# Side-chain changes in a minibinder for a HicB family antitoxin

The target was a type II toxin-antitoxin system HicB family antitoxin from Acinetobacter.

Target sequence: MKNLGPYKGYIGSLEFDSNDKILHGKILFIRDIITYEADSANDIEDAFHEAVDEYLEDCKFLGVDPDKSLSGTFNVRVSPELHKEISKKSTLLDISLNQYVTQALEYYVHHGEEIHSSIQNLNSSIDELNDCVITIAYQTDRKQSSTAEKFDTHGFIVNALS

Starting binder sequence: SQLKKAFARSLLRQVRYIYYYGEDPSEETIRYLYSLSDDIDNAETKEELRAVYEAIAKVIPPDPLTNDIYEEINQ

Structure prediction before any mutation:
Amino acid sequence: MKNLGPYKGYIGSLEFDSNDKILHGKILFIRDIITYEADSANDIEDAFHEAVDEYLEDCKFLGVDPDKSLSGTFNVRVSPELHKEISKKSTLLDISLNQYVTQALEYYVHHGEEIHSSIQNLNSSIDELNDCVITIAYQTDRKQSSTAEKFDTHGFIVNALS
Amino acid sequence: SQLKKAFARSLLRQVRYIYYYGEDPSEETIRYLYSLSDDIDNAETKEELRAVYEAIAKVIPPDPLTNDIYEEINQ
């Protein structure tokens, strides 16, 4: 499982340290460094909740406003290629980069389960097509003992052997 | 007290952060940071707590909450 939470508006990472046999993580997308750890999967979510509660208690004691990772402002890191592409597309649509990203996230939030299911179905269909392509490639290799034919195809026949 | 608790939490967070996310942390650095918990427990003045904070700060740049704890110690 990739992340913990949300809990009181915070989400956290989950990692395993095989050297120490410890589950650990940190609260994501806030400026403060808040970490937690536990010996087992049964305990890690409680450790995360306790870390959030202690962070909030400390902020209250010191009279400071805690960071809110789910306040609508957060940091992400994307590849330079993706960054360039979304910058170009937002410019073409005459909207800000922030608006473009917001619309993409809204779309994925509302349709992400459908997209994920469709990708899994497509992957199954791709596996079937790959089997078909491999079969065709083997048939083509057997026909190579004659000069019978060459296929110029846009994705259906591959040279499976080099 | 509560100030010592907040400070101990800050120390533990910094140790965990260096250990799990630090770029090439030494075991000596980790053991040093854990040894500072005894200094927190033994500290009786704000000056002593400040000295422990400054020792941690030499190893990890402070985050906003850690800075706020430091300011409280100096009052």

All structures and binding outcomes described here were computed, and none was measured.

## 1. R16H

The R16H mutant was predicted to bind far worse than the starting design. In binder helix 1, R16 had formed a salt bridge with target E37 and a hydrogen bond to the backbone of T35, both in a strand. Histidine is shorter and usually neutral, so it probably could not replace these interactions. The starting sequence remained the working design.

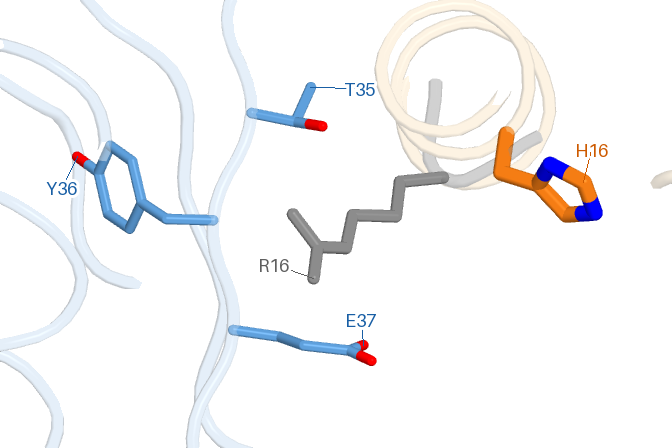
R16H overlaid on the earlier pose, with the old side chain gray, the new one orange and target T35, Y36 and E37 blue. Here and below, any dashes link polar atoms that lie close in one sampled model; only those that persist from model to model count as bonds in the text.

## 2. Q2E

With Q2E, predicted affinity was much lower, and the change was dropped. Binder Q2, at the start of helix 1, had rested against target F61, whereas the mutant could not be placed reliably. A negative charge may be unwelcome beside this acidic target helix, though the F61 contact alone did not explain so large a loss.

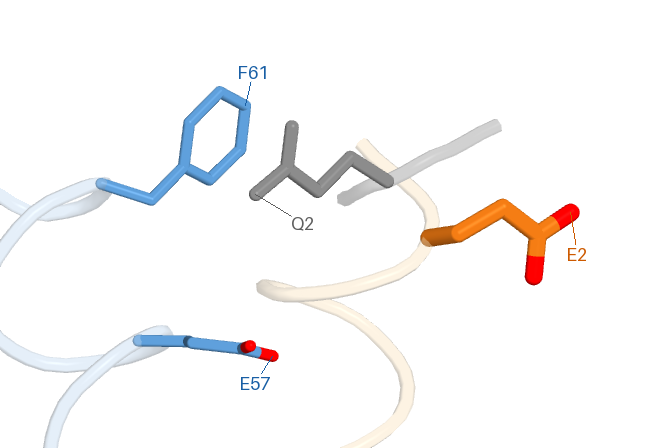
Q2E beside target E57 and F61.

## 3. Y21F

Y21F made the binder much less likely to bind, by the model, and was not kept. In helix 1, Y21 had touched target E15, H24 and K26 and hydrogen-bonded to H24. Phenylalanine retains the ring but lacks the hydroxyl. No dependable binding position emerged, suggesting that this version of the interface relied on that polar group.

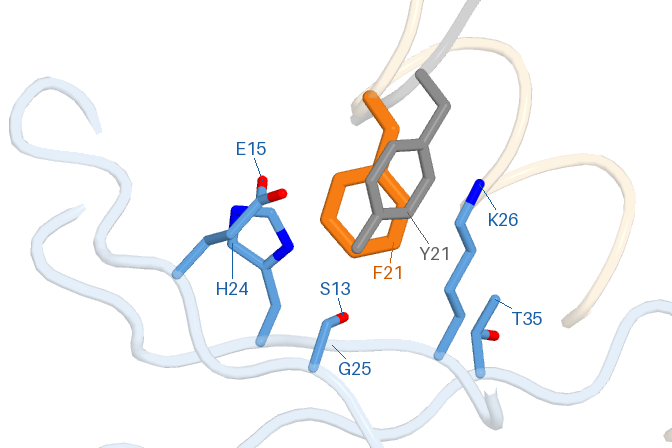
Y21F overlaid on the earlier pose near target E15, H24 and K26.

## 4. D63K

The D63K mutant was expected to be a far weaker binder and was set aside. Binder D63 sat in a loop close to the like-charged target D32, but it also touched target I33 and hydrogen-bonded to its backbone. With lysine, the arrangement of the complex became uncertain. Losing a short hydrogen-bond acceptor may have outweighed any relief of repulsion.

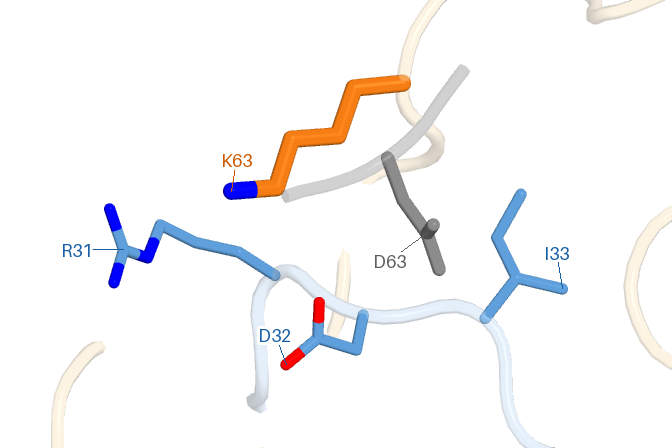
D63K on the earlier pose beside target R31, D32 and I33.

## 5. Y20L

Predicted affinity was far lower after Y20L, so tyrosine stayed. This helix 1 residue had lain against target D17 and H24 and formed a hydrogen bond with E37. The mutant had no well-defined placement, plausibly because leucine offers these polar strand residues neither a flat ring nor a hydroxyl.

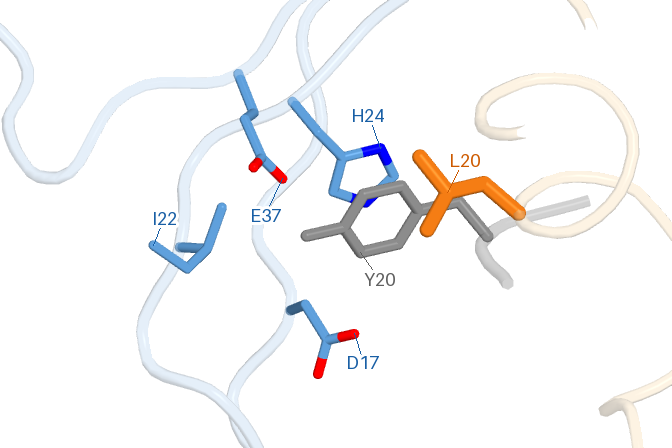
Y20L superimposed on the earlier pose with target D17, I22, H24 and E37.

## 6. R13Y

R13Y gave a mutant predicted to bind much worse, which was discarded. R13, in binder helix 1, had contacted target I34 and hydrogen-bonded to the backbone of I33. The rigid tyrosine may have been unable to reach a comparable partner, but the modelled complex was too uncertain to show this.

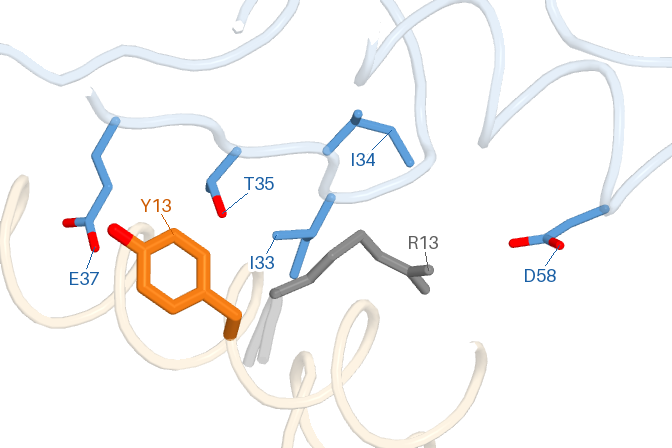
R13Y on the earlier pose near target I33, I34, T35 and D58.

## 7. L3F

By the model, the L3F mutant was far less likely to bind, and leucine was retained. Binder L3 had packed against target F61 from the first turn of helix 1. Although aromatic rings can pair well, no reliable complex resulted. The larger side chain may not have fitted.

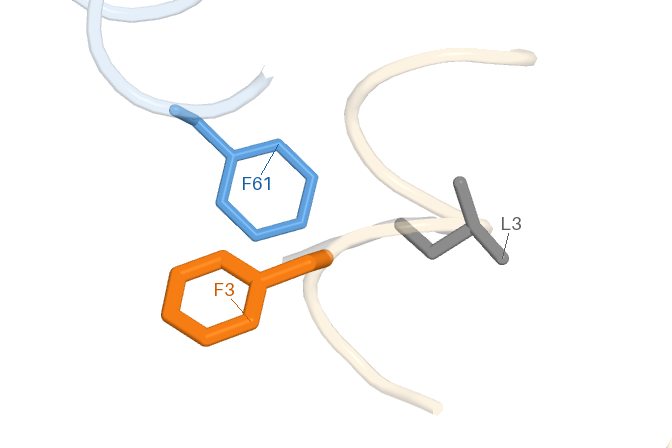
L3F overlaid on the earlier pose beside target F61.

## 8. A6K

A6K was expected to give a much weaker binder, leaving the working design unchanged. A6, in binder helix 1, had sat against target D58. Lysine could in principle pair with that acid, yet the mutant found no convincing position. The helices may approach too closely here for a long side chain.

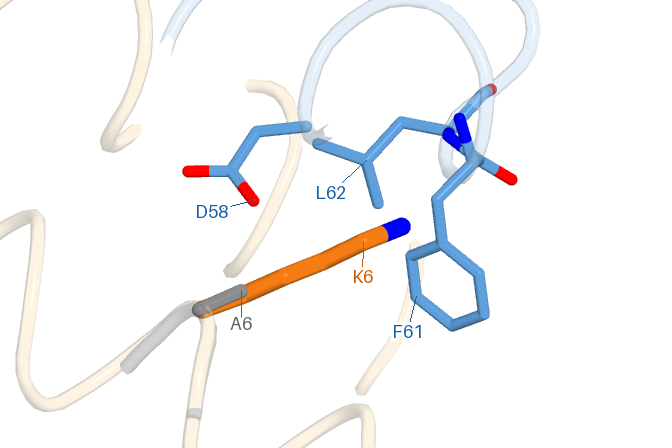
A6K on the earlier pose with target D58, F61 and L62.

## 9. D68K

The D68K mutant was predicted to bind far better and became the working design. In binder helix 4, D68 had touched target V64, while K68 reached L62 as well. Lysine's long hydrocarbon segment probably suited these nonpolar residues, and its charge may have complemented the generally acidic site.

The binder also shifted on the target. Its R13 gained contact with target I33, its R16 with target Y36, and its Y21 formed a hydrogen bond to the backbone of target G25. Part of the benefit may therefore have arisen far from the change.

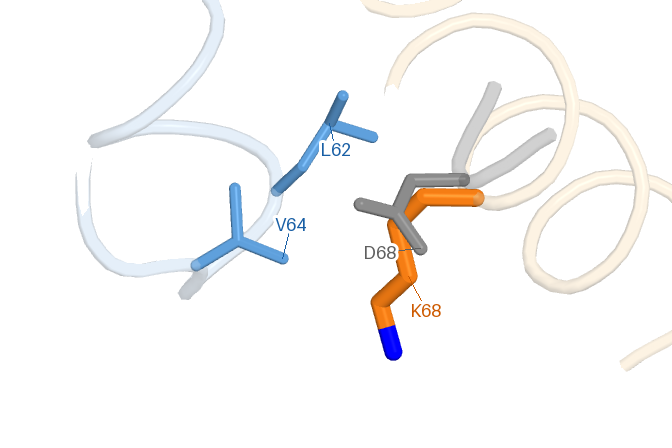
D68K beside target L62 and V64.

## 10. Y21F

When Y21F was made in the design carrying K68, predicted affinity was about the same, and the change was not adopted. Binder F21 lost the hydrogen bonds to target H24 and the G25 backbone, but still touched H24, G25 and K26 and added E15. Ring packing apparently sufficed here. The contrast with mutant 3 suggested that the cost of removing a hydroxyl depended on the rest of the interface.

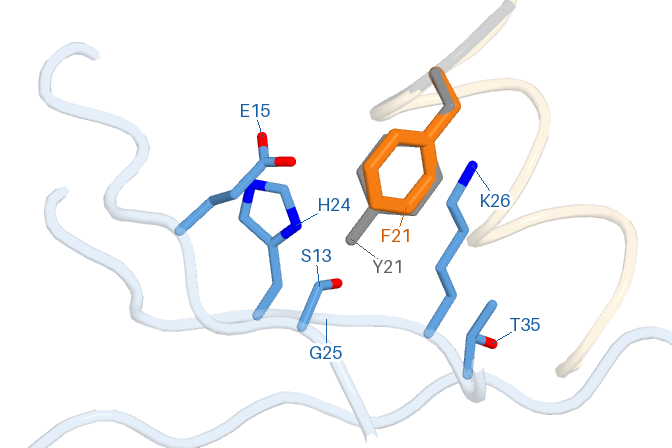
Y21F among target E15, H24, G25 and K26.

## 11. R13W

With R13W, the design was expected to be a stronger binder, and the change joined D68K in the working design. Binder R13 had by now contacted target I33, I34 and Y55 and formed a salt bridge with D58. W13 gave up I33 and the salt bridge, and lay against target I34, T35, E54 and Y55. Its main chain kept a hydrogen bond to T35, while its side chain added one to the T35 backbone. Elsewhere, binder L65 regained contact with target D32.

A broad ring bearing an NH donor seemed to suit this spot between strand and helix. Tyrosine in mutant 6 had differed in shape and donor position, but had also been tested without K68, so the two rings were not directly comparable.

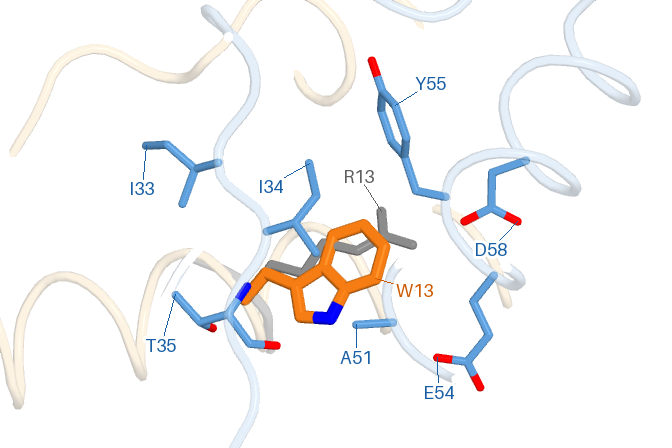
R13W among target I33, I34, T35, E54, Y55 and D58.

## 12. L65R

L65R left the binder much less likely to bind, by the model, and was rejected. In helix 4, L65 had nestled against target D32 and Y55, with its main chain hydrogen-bonded to D32. Despite that nearby acid, the arginine mutant could not be positioned with confidence. A long, charged side chain probably disrupted packing that suited leucine.

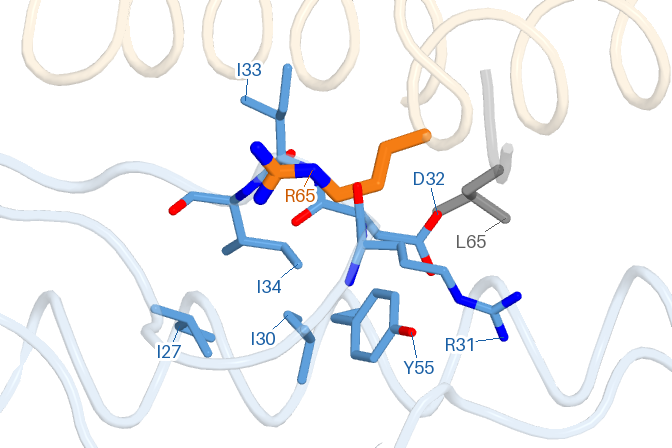
L65R on the earlier pose near target R31, D32, I34 and Y55.

## 13. I69A

For I69A, predicted affinity was far lower, so isoleucine remained. Binder I69, in helix 4, had touched target L62, and trimming it to a methyl group left no trustworthy complex. The loss of hydrophobic bulk probably weakened this contact or the support for the helix itself.

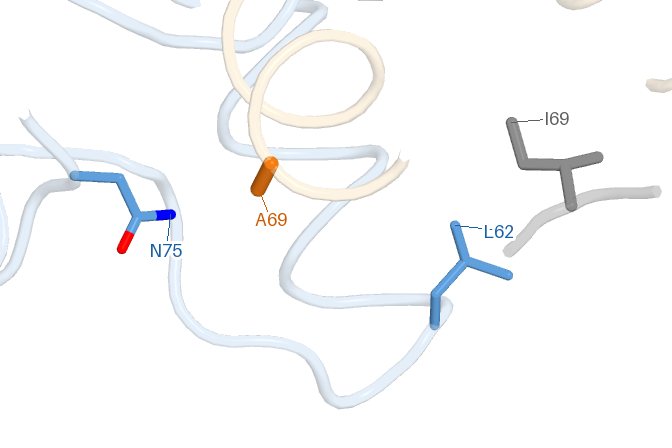
I69A overlaid on the earlier pose with target L62 and N75.

## 14. Q2V

The Q2V mutant was predicted to bind about as well as the working design and was not carried forward. Binder V2 lay against target F61 just as glutamine had. The amide thus seemed dispensable. This fitted a charge penalty for Q2E, although that change had been made in the starting design.

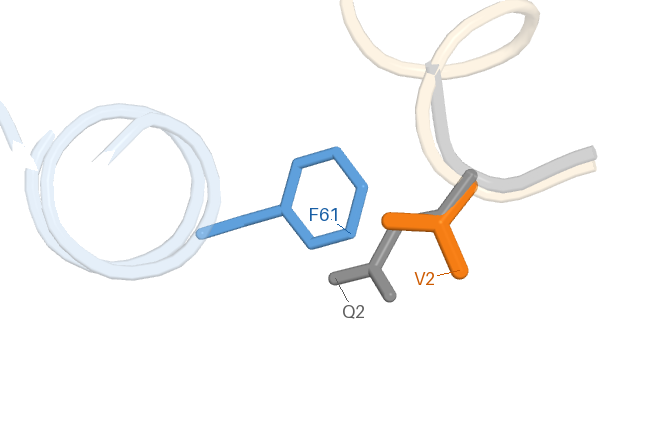
Q2V beside target F61.

## 15. K68V

A far weaker binder was expected from K68V, and lysine was kept. Binder K68 had contacted target V64 in the working design, but valine made no consistent contact with the target. The binder moved: its R16 lost a hydrogen bond to target T35 and contact with Y36, and its D63 no longer packed against target I33. Like the original aspartate, valine is short and lacks positive charge, suggesting that lysine's reach, charge or both mattered.

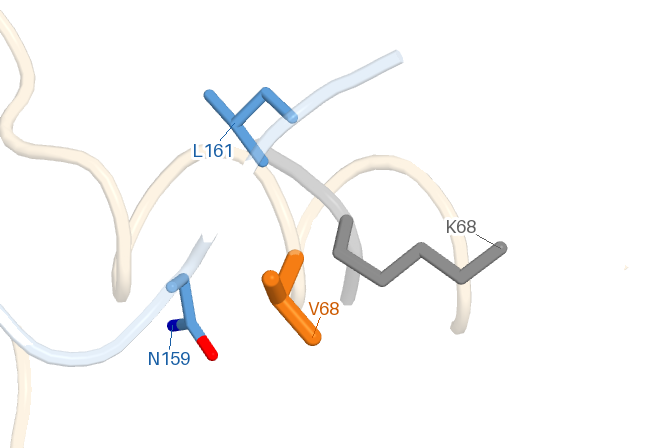
K68V with the old binder laid onto the new pose, showing target N159 and L161.

## 16. D63E

The D63E mutant was predicted to bind worse and was not retained. Binder E63 still touched target I33 and stayed near the negative charge of D32, but lost the hydrogen bond to the I33 backbone. Both it and binder L65 also ceased to pack against D32. Together with D63K, this suggested that aspartate's short reach placed its acceptor where the target loop could use it.

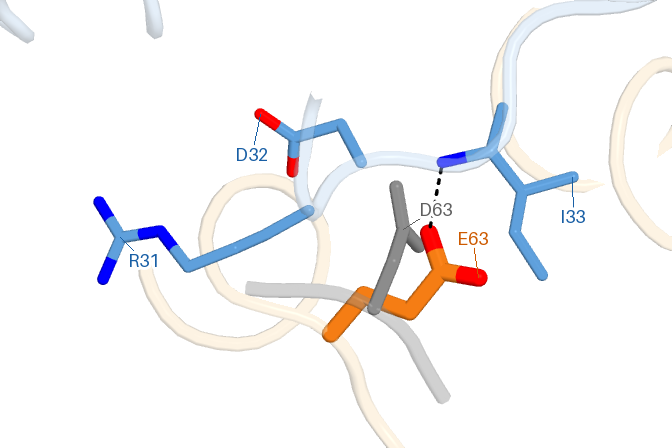
D63E beside target R31, D32 and I33.

## 17. R9E

After R9E, predicted affinity was much lower, and the change was discarded. R9, in binder helix 1, had formed salt bridges with target E54 and D58. The mutant had no reliable binding position, most likely because glutamate turned attraction to this acidic helix into repulsion.

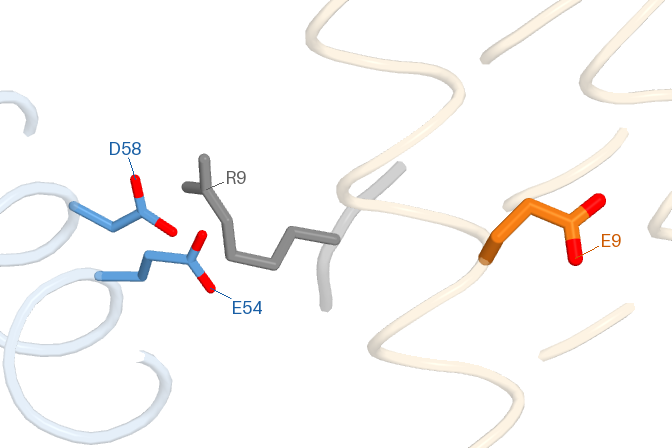
R9E overlaid on the earlier pose with target E54 and D58.

## The final design

The best design overall was D68K+R13W. It was predicted to bind far better than the starting design, and its interface was modelled with confidence.

Final binder sequence: SQLKKAFARSLLWQVRYIYYYGEDPSEETIRYLYSLSDDIDNAETKEELRAVYEAIAKVIPPDPLTNKIYEEINQ

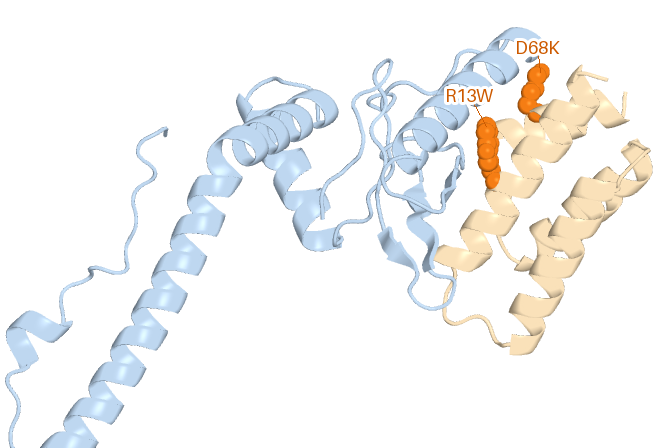
The whole final complex, with the target pale blue, the binder pale orange and the changed side chains W13 and K68 as orange spheres.

## What the predictions favored

Along binder helix 1, the predictions favored arginines at 9 and 16, facing target E54 and D58 and target E37 respectively. They favored tryptophan at 13, packed against target I34 and Y55 and bonded to the T35 backbone, and aromatic rings at 20 and 21 over the target strands. Leucine at 3 and a small residue at 6 suited the target helix. Once K68 was present, position 21 tolerated phenylalanine, and in the final design position 2 tolerated valine.

In the binder's loop and helix 4, the preferred residues were aspartate at 63 for the target I33 backbone, leucine at 65 against target Y55, lysine at 68 beside target V64, and isoleucine at 69 against target L62.

The changes to avoid, by the model, were acids at binder positions 2 and 9, added bulk at 3 and 6, shorter side chains at 16, 20, 68 and 69, and longer ones at 63. Several of these, like the unfavorable tyrosine at 13, were tested only in the starting design, which may have been less tolerant. A nearby target acid was not enough to justify a positive charge: at binder positions 6, 63 and 65, the predictions favored keeping the existing packing and hydrogen bonds.